# Designing a minibinder for an actinomycete transcriptional regulator

The target is a transcriptional regulator from Actinomycetes, and the sequence shown may be one domain of it: MLSTLALAALARPLRLNEDDCDLLFRLAGNEPPGADRIAMVVRASVLRLVLDRMVDLPALVLSAKSDVLAWNPMAAALLGDFSRWPPARRNIVWQAFLGNGPNRVVLAPEDIDTITATWVASLHAARARYPADPGLQRLITELRTGSPRFERLWAERRAGHLRNTRKIIDHPDLGCLILDCDTLLVPDSDQTVVVYSAAPGTSEAGALELLRVTGTEQFTDLRP

The binder is a 93-residue minibinder, and its starting sequence is: GIRELFREVMRLLARLFAEFQRERGRFRPRWRGDGDDIDVEKDDDVDEDDVEDIVEALRLARRIRRAKRRGRLDEDELEDYRRRLEAILRRRA

Predicted complex (target, then binder):
Amino acid sequence: MLSTLALAALARPLRLNEDDCDLLFRLAGNEPPGADRIAMVVRASVLRLVLDRMVDLPALVLSAKSDVLAWNPMAAALLGDFSRWPPARRNIVWQAFLGNGPNRVVLAPEDIDTITATWVASLHAARARYPADPGLQRLITELRTGSPRFERLWAERRAGHLRNTRKIIDHPDLGCLILDCDTLLVPDSDQTVVVYSAAPGTSEAGALELLRVTGTEQFTDLRP
Amino acid sequence: GIRELFREVMRLLARLFAEFQRERGRFRPRWRGDGDDIDVEKDDDVDEDDVEDIVEALRLARRIRRAKRRGRLDEDELEDYRRRLEAILRRRA
Repeated sequence: MLSTLALAALARPLRLNEDDCDLLFRLAGNEPPGADRIAMVVRASVLRLVLDRMVDLPALVLSAKSDVLAWNPMAAALLGDFSRWPPARRNIVWQAFLGNGPNRVVLAPEDIDTITATWVASLHAARARYPADPGLQRLITELRTGSPRFERLWAERRAGHLRNTRKIIDHPDLGCLILDCDTLLVPDSDQTVVVYSAAPGTSEAGALELLRVTGTEQFTDLRP
Repeated sequence: GIRELFREVMRLLARLFAEFQRERGRFRPRWRGDGDDIDVEKDDDVDEDDVEDIVEALRLARRIRRAKRRGRLDEDELEDYRRRLEAILRRRA
């Protein structure tokens, strides 16, 4: 029986490239112990690769219950620094229904019902797959007791579909940005990548480039 | 006040970077190290005035980031930046 830690320990001395490492983990059946629980760390190497390579576009990784597990500097520049929130607050569904702080993502009135029904459907799907996950049970209980609107949508059980959507971002420095938002699915994975983009030459593309040069550089503070 | 001026400067920068993006592939600017130096890889037929405009915009963007991070946004500097960016945009129209 090989753990994820043991598999990682084998990859270095064998000098495996990323494809070989991915194959090794898959062949070993490297789903972590607790397959009845939602993973709270980024698991698939392809999701990490996509996140690391999309240096020009805001990108983030979501758990099966819509927690923000990882994000690149562009996502932090666009959406805000998720590390400032406790892990329980780094959930897009929780923020949409129960959040009372600033939220840069604005749902257009014509999209609200479809998007929120899709989020609720994703939580129904997560519960079917992970019925004993304590974090999911807590999240659903909080949403059902805290939001009459969530409770109504939960009881309706409308089907939801992932789709390409436009999102409105109310950015404190740049004002309103209308961006394409795409969800990338990986076969056999319950984690997803969300990517924001704009067509080249648009004012939104210019704003993203400005964020890249001003909002994503690591500050190299001079030490006192 | 200074917040409105800051947002105006940011809008002008975004407009200029949108123009730069339409010409992407002809300019490939890159910060060199941790200083203010910028390397620009460009096609042979690229106008040196366009390179100067892009480099100035990149340097102004970095100066604004530094000032904001330090809490030292200066109204006179932002007004100067606004005028310089407007001049660049007028030349390129």

Every structure here, and every verdict on binding, comes from computation and not from a laboratory measurement.

## 1. Q21R/I64L

What happens if Q21, in a loop of the binder, becomes arginine while I64, on helix 2, becomes leucine? Predicted affinity decreases, so the starting design remains the parent. Q21 makes only light contact with the target's P200, G201, A205 and E209, and I64 has no steady contact at all. The candidate gives no dependable model of the complex, so its new contacts can't be read. Arginine's extra bulk may be awkward beside P200 and G201, but the pairing leaves the cause open.

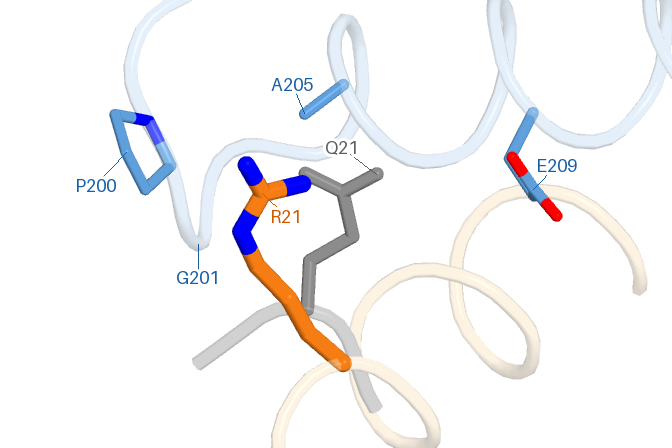
Q21R near the target's P200, G201, A205 and E209, with the old side chain in gray, the new one in orange and the target's residues in blue. Only one of the repeated predictions is pictured each time, with dashes for its possible hydrogen bonds; a bond that most other predictions lack is treated as absent in the text.

## 2. L13Y/A61L

Can the binder carry more bulk at two helical positions, with L13Y on helix 1 and A61L on helix 2? Predicted affinity decreases sharply, and the parent is unchanged. In the parent, L13 rests against the target's L210, while A61 only grazes L210 and T214. No trustworthy placement emerges for the candidate. One plausible reason is that tyrosine, larger and more polar than leucine, suits the greasy surface of L210 poorly, though A61L could share the blame.

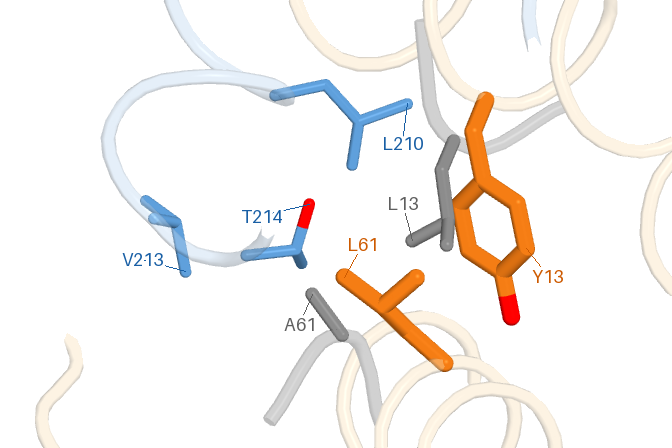
L13Y and A61L beside the target's L210, V213 and T214.

## 3. M10H/R62N

How does the interface respond when M10 on helix 1 becomes histidine and R62 on helix 2 becomes asparagine? There is a large drop in predicted affinity, so the parent stays. M10 lies against the target's L174 and L210, and R62 forms a salt bridge with the target's E217. Asparagine has no charge with which to keep that salt bridge, and this may contribute to the loss. The candidate's placement is too uncertain to show what replaces either contact, or which mutation matters more.

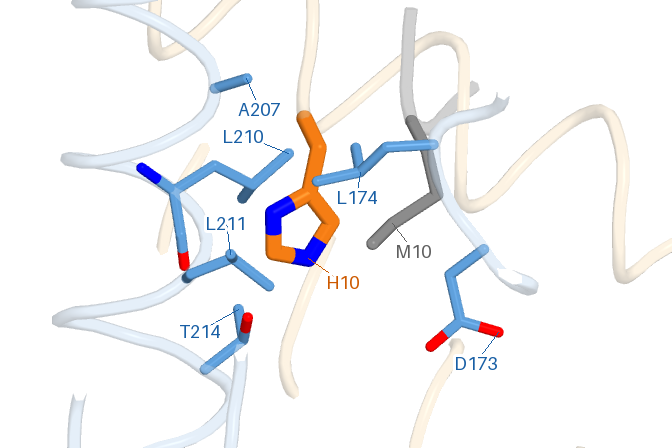
M10H, with the candidate laid onto the parent's pose, near the target's D173, L174, L210 and T214.

## 4. F6Y/R69L

What if F6 on helix 1 gains a hydroxyl as tyrosine, and R69 on helix 2 gives up its charge as leucine? Predicted affinity is about the same, and the parent is kept. Y6 still lies against the target's D173 and now hydrogen-bonds to it. L69 settles against the target's F219 and L222, where R69 had no steady partner. Perhaps these modest gains are offset by the loss of a positive charge near an acidic part of the target.

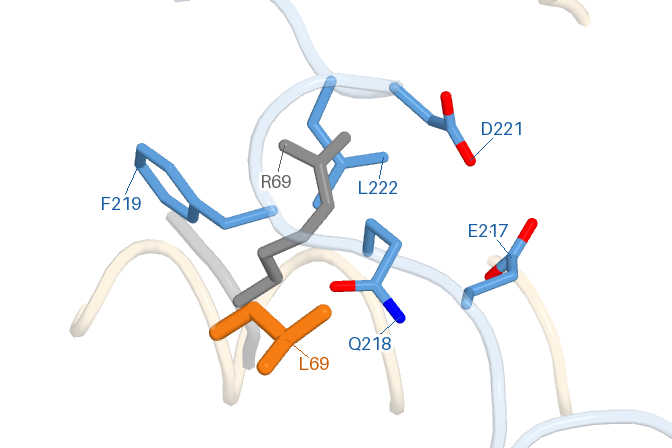
R69L near the target's E217, F219, D221 and L222.

## 5. E8A/F17M

Does helix 1 do better with a small residue in place of E8 and a flexible one in place of F17? Predicted affinity increases, and this candidate becomes the new parent. E8 has no steady contact before or after. M17 keeps F17's contacts with the target's E209 and L210 but loses those with G206 and V213. Elsewhere, the binder's R28 takes over from R24 in a salt bridge with the target's D56 and adds another with E209, despite sitting close to the like-charged R212. The added charge pairing may outweigh the lost packing, but the two mutations aren't separated.

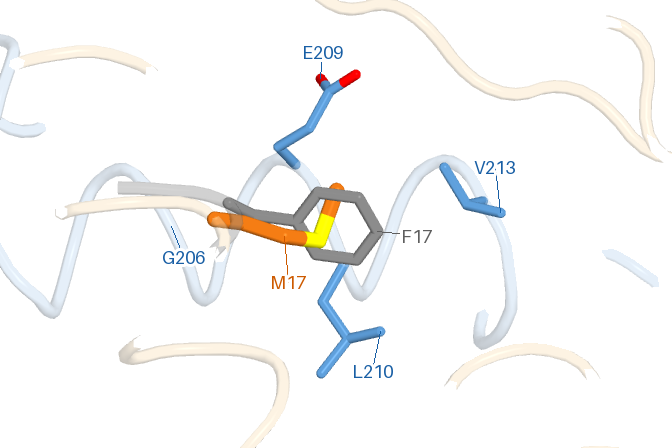
F17M beside the target's G206, E209, L210 and V213.

## 6. A18I/R62L

Would greasier side chains help at A18 on helix 1 and R62 on helix 2? Predicted affinity decreases, and the parent holds. A18 had nestled against the target's S203, and R62 had paired with E217. In the candidate the binder adopts a different pose, with I18 against the target's P187 and L62 against D182 and V195. Isoleucine may simply be too large for the original spot beside S203, though the loss of R62's charge is an equally open explanation.

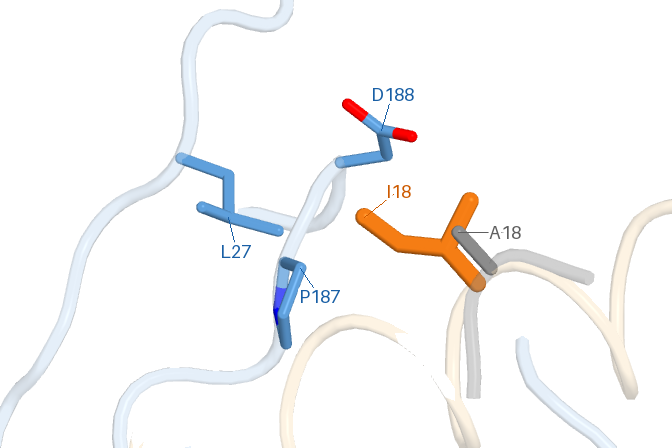
A18I near the target's L27, P187 and D188, with the parent binder laid onto the candidate's pose.

## 7. A14Q/M17Y/F27H

Could more polar side chains serve at A14 and M17 on helix 1, and at F27 on strand 1? Predicted affinity falls a long way, and nothing is carried forward. A14 sits against the target's A207, M17 against E209 and L210, and F27 only brushes E209. The candidate has no reliable modelled pose. Glutamine is much larger than alanine, so crowding against A207 is a reasonable suspicion, but three mutations arrive together.

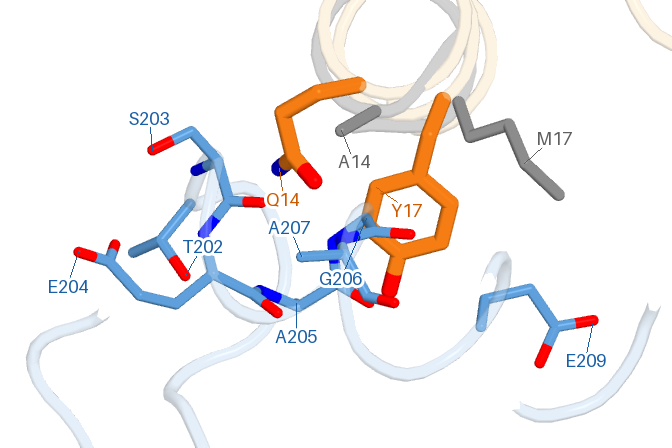
A14Q and M17Y, with the candidate laid onto the parent's pose, near the target's S203, G206, A207 and E209.

## 8. P29M/K68S

What do P29 on strand 1 and K68 on helix 2 contribute, if they become methionine and serine? Predicted affinity decreases, leaving the parent in place. P29 hydrogen-bonds through its backbone to the target's R212 and rests against V213, while K68 lightly touches D173. The modelled pose shifts: M29 now just reaches T220 and L222, S68 touches nothing steadily, and R28 loses its salt bridges with D56 and E209. Those lost charge pairs are a likely part of the decline, whichever mutation sets off the shift.

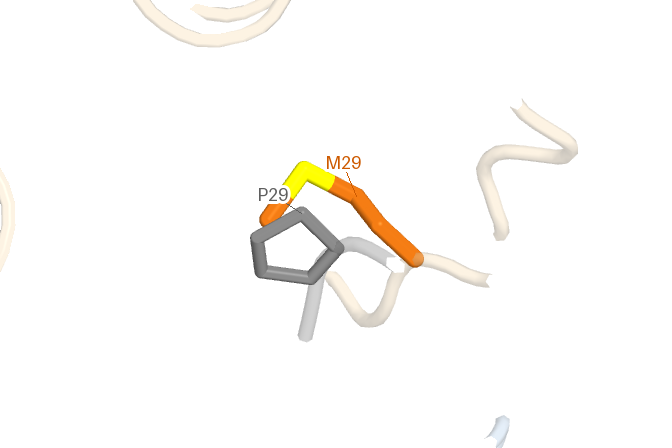
P29M, with the parent binder laid onto the candidate's pose; no target residue lies close enough to be drawn.

## 9. A18G/I64L

What if A18 on helix 1 shrinks to glycine, while I64 on helix 2 becomes leucine? Predicted affinity increases, and both mutations pass into the new parent. G18 swaps the contact with the target's S203 for light ones with G201, T202 and G206. Nearby, the binder's Q21 now lies against P200, and its side chain hydrogen-bonds to the backbone of G201. A smaller residue at 18 may leave room for this closer fit. L64, like I64, has no steady contact with the target.

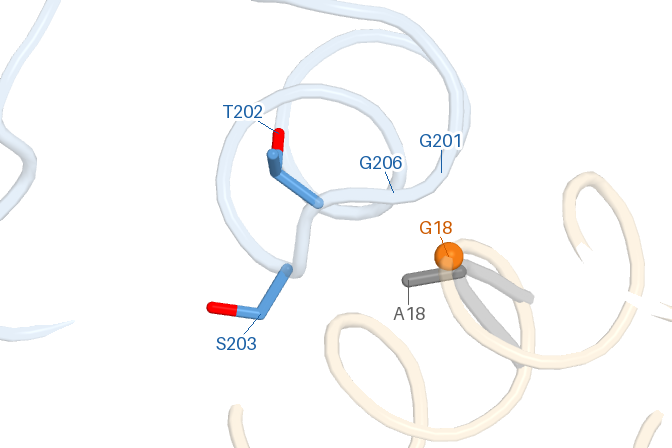
A18G near the target's G201, T202, S203 and G206.

## 10. G18Y/R62N

How does the new parent take a large aromatic at G18 on helix 1, along with R62N on helix 2? Predicted affinity drops steeply, and the parent survives. G18 lightly touches the target's G201, T202 and G206, and R62 holds a salt bridge with E217. The candidate can't be placed with confidence. Tyrosine's size is a plausible problem at a spot where only a glycine had sat, but the loss of R62's charge is mixed in with it.

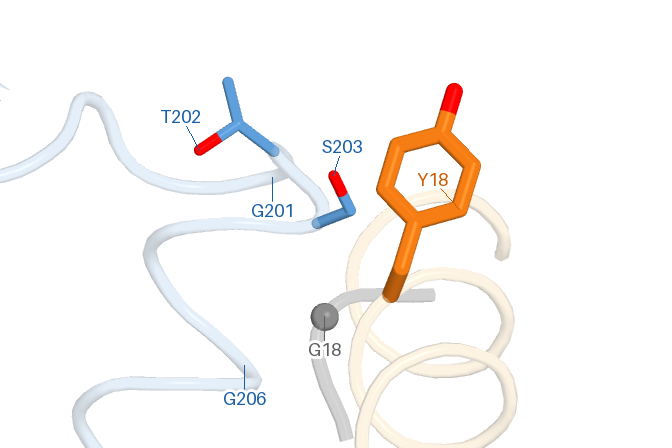
G18Y near the target's G201, T202, S203 and G206.

## 11. M10N/E19Q/W31Y/L58Y

Can four contact positions change at once, with M10N and E19Q on helix 1, W31Y on strand 1 and L58Y on helix 2? Predicted affinity decreases sharply, and the parent stands. M10 rests against the target's D173, L174 and L210. W31 lies against V213 and hydrogen-bonds through its backbone or side chain to that residue's backbone. E19 and L58 make only light contacts, E19 with G201 and L58 with L210, V213 and T214. No usable pose results. Putting polar asparagine where methionine met two leucines may hurt, though nothing here isolates it.

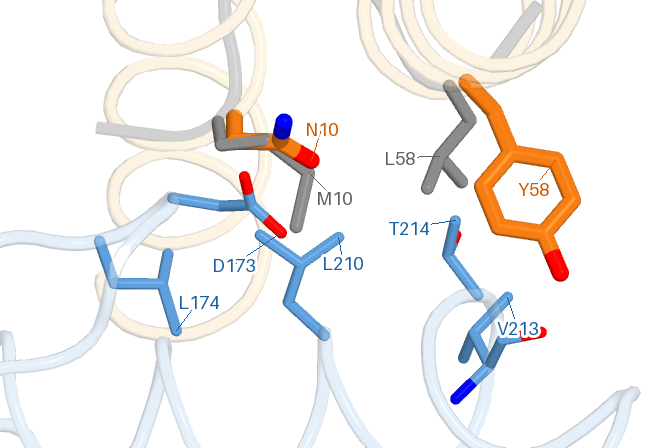
M10N and L58Y, with the candidate laid onto the parent's pose, near the target's D173, L174, L210, V213 and T214.

## 12. F20A/V46I/A57L

Do residues away from the target matter, such as F20 on helix 1, V46 in a loop and A57 on helix 2, when they become alanine, isoleucine and leucine? Predicted affinity increases, and all three mutations join the parent. None of these positions has a steady contact with the target before or after. The candidate even loses Q21's contacts with P200 and G201, and R22's with G201. The contacts therefore don't explain the gain; an effect within the binder itself is possible but not shown.

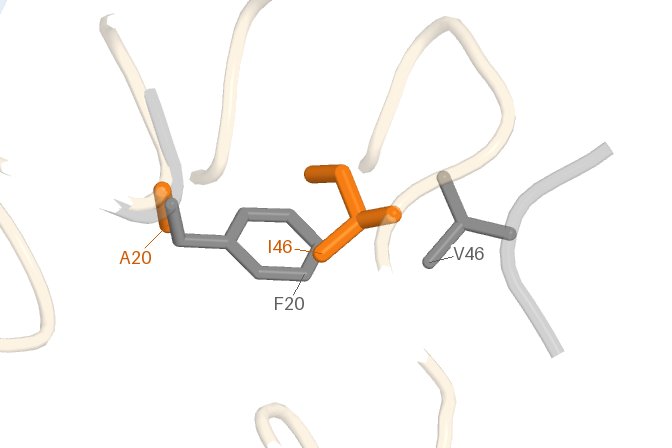
F20A and V46I, with no target residue close enough to be drawn.

## 13. A14L/F27Y

Does A14 on helix 1 accept a larger, greasy side chain, with F27 on strand 1 changed to tyrosine alongside it? Predicted affinity falls heavily, and the parent remains. A14 lies against the target's A207, and F27 barely meets E209. The modelled placement is again too unsure to interpret. Leucine matches alanine in being nonpolar but is much bulkier, so lack of space beside A207 is a fair inference, with F27Y as a possible accomplice.

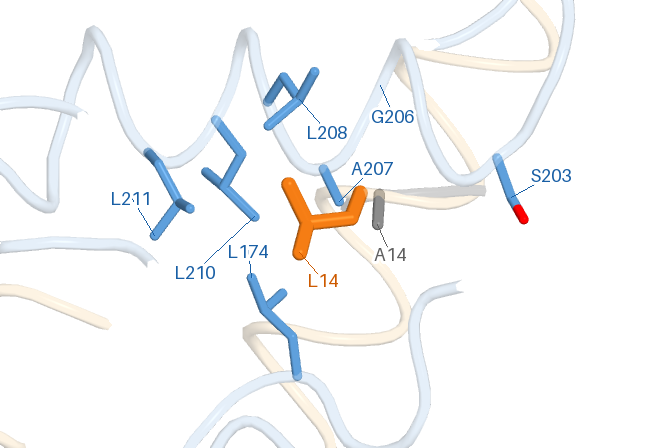
A14L, with the candidate laid onto the parent's pose, near the target's L174, G206, A207 and L210.

## 14. F6D/E19I

What if helix 1 gains an acid at F6 and loses one at E19, which becomes isoleucine? There is a large decrease in predicted affinity, and the parent is retained. F6 sits against the target's D173, and E19 has a slight contact with G201. No firm pose is available for the candidate. An aspartate at position 6 would bring a negative charge towards the acidic D173, so repulsion is a likely factor, though E19I can't be ruled out.

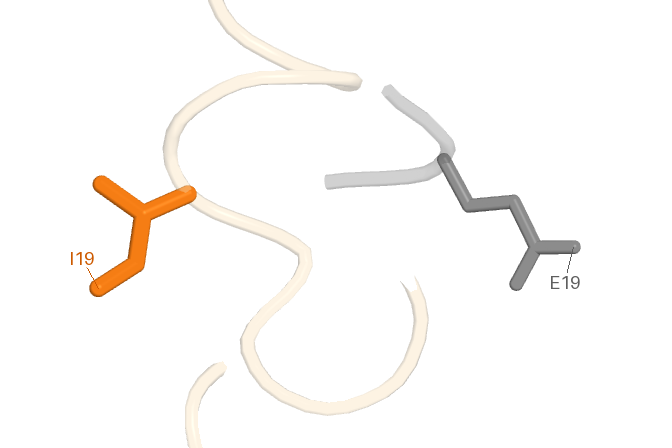
E19I, with the candidate laid onto the parent's pose and no target residue close enough to be drawn.

## 15. R7K/R22H/P29L/R66Q

How replaceable are R7 on helix 1, R22 in a loop, P29 on strand 1 and R66 on helix 2, when they become lysine, histidine, leucine and glutamine? Predicted affinity decreases, so the parent is kept. R7 had hydrogen-bonded through its side chain to the backbone of the target's P172 and rested against D173; K7 only skims both. H22 and Q66 lose faint contacts with G201 and E217. L29 keeps P29's backbone hydrogen bond to R212 and its contact with V213. The weaker hold at position 7 may be part of the cause, since lysine offers fewer hydrogen-bonding groups than arginine.

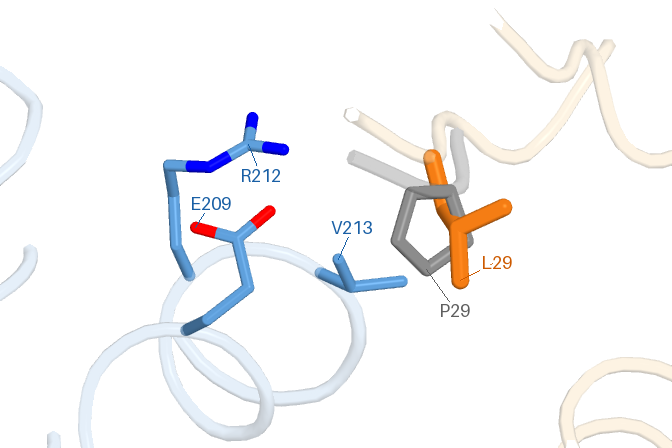
P29L near the target's E209, R212 and V213.

## 16. A8E/M17F/I38V/L64I

What if A8E and M17F on helix 1 and L64I on helix 2 restore the starting residues, while I38 on strand 2 becomes valine? Predicted affinity decreases strongly, and the parent doesn't change. Only M17, against the target's E209 and L210, has steady contact; the other three have none. The candidate yields no pose worth reading. Phenylalanine's rigid ring may suit the present interface less well than flexible methionine, but the bundle doesn't prove it.

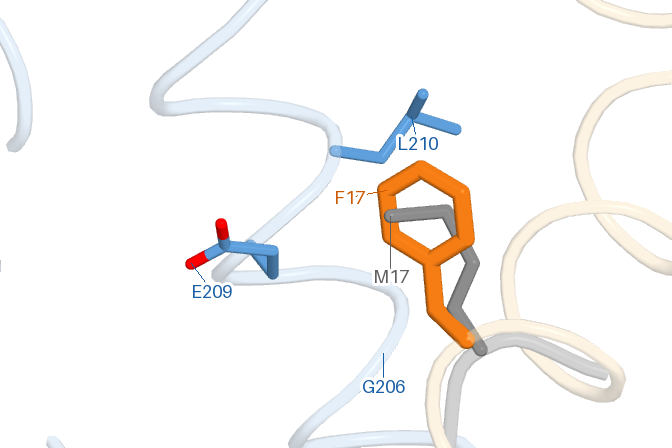
M17F beside the target's G206, E209 and L210.

## 17. F6Y/K42Y/A61L/A67M

How do F6Y on helix 1, K42Y on strand 2 and A61L/A67M on helix 2 fare together? Predicted affinity increases, and the candidate becomes the parent. Y6 keeps F6's contact with the target's D173 and adds one with F219. Around it, the binder's I2 also reaches F219, and R3 reaches F219 and T220. L61 touches L210 and T214 lightly, while positions 42 and 67 stay without steady contact. There are losses too: P29's contact with V213 and R62's salt bridge with E217. Tyrosine, both aromatic and polar, may suit a place between F219 and D173, though its share of the gain isn't isolated.

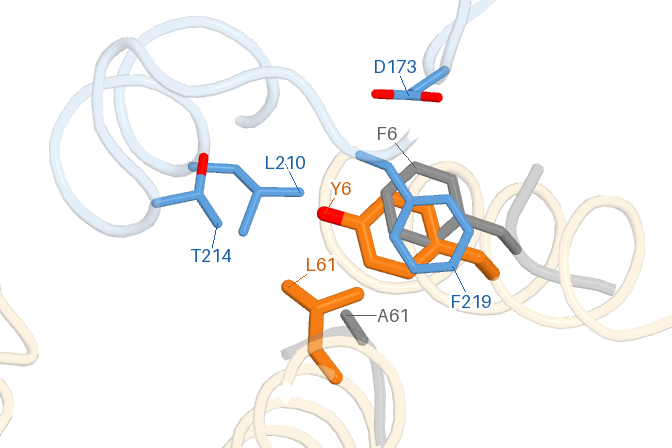
F6Y and A61L near the target's D173, L210, T214 and F219.

## 18. R3W/Y6I/A14M/R65Y

Can larger or greasier residues replace R3, Y6 and A14 on helix 1, with R65 on helix 2 becoming tyrosine? Predicted affinity decreases sharply, and the parent stays. R3 had a salt bridge with the target's D173 and contacts with F219 and T220; W3 retains only a trace of contact with D173. I6 loses D173 and F219 altogether. M14 still meets A207 and adds L174 and G206. Y65 gives up its hydrogen bond to the backbone of E217 and its contact with L222, turning to D173 and F219 instead. Losing R3's positive charge beside D173 is one likely cost among several.

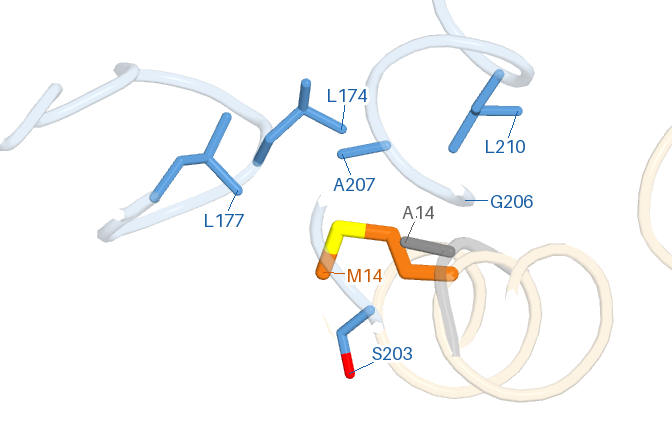
A14M near the target's L174, S203, G206, A207 and L210.

## The final design

The best design is the candidate from trial 17, with a predicted affinity far above that of the starting design: GIRELYRAVMRLLARLMGEAQRERGRFRPRWRGDGDDIDVEYDDDIDEDDVEDIVELLRLLRRLRRMKRRGRLDEDELEDYRRRLEAILRRRA

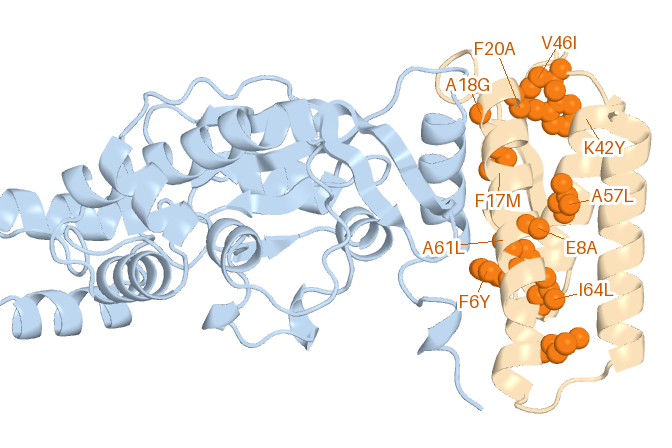
The whole final complex, with the target in pale blue, the binder in pale orange and the side chains that differ from the start as orange spheres.

## What this target wants from a binder

The predictions favor a first helix that is greasy in the middle and slim at two points. Methionine at 10 and leucine at 13 lie against the target's L210, with M10 also meeting L174; every polar or aromatic replacement tried there came with a sharp drop, always in company. Methionine at 17 looks preferable to phenylalanine or tyrosine, with the same caution.

Positions 14 and 18 call for small residues. Glutamine, leucine and methionine at 14 all coincided with large losses. At 18, glycine appeared in an improved design, while isoleucine and tyrosine appeared in weaker ones.

At position 6, an aromatic residue fits best beside D173 and F219. Tyrosine was neutral in one combination and part of a gain in another, while aspartate and isoleucine accompanied steep declines.

Positive charge suits the acidic spots: R3 and R7 near D173, R28 near D56 and E209, and R69 near E217. R65 also helps here, through its hydrogen bond to the backbone of E217. R62 is less clear, since changing it always accompanied a loss, yet the final design does without its salt bridge. Proline at 29 is worth keeping, as both replacements came with decreases.

What to avoid is bulk at 14 and 18, polar residues at 10, and acid at 6. Since every candidate combined mutations, these are leanings to test one at a time, not rules.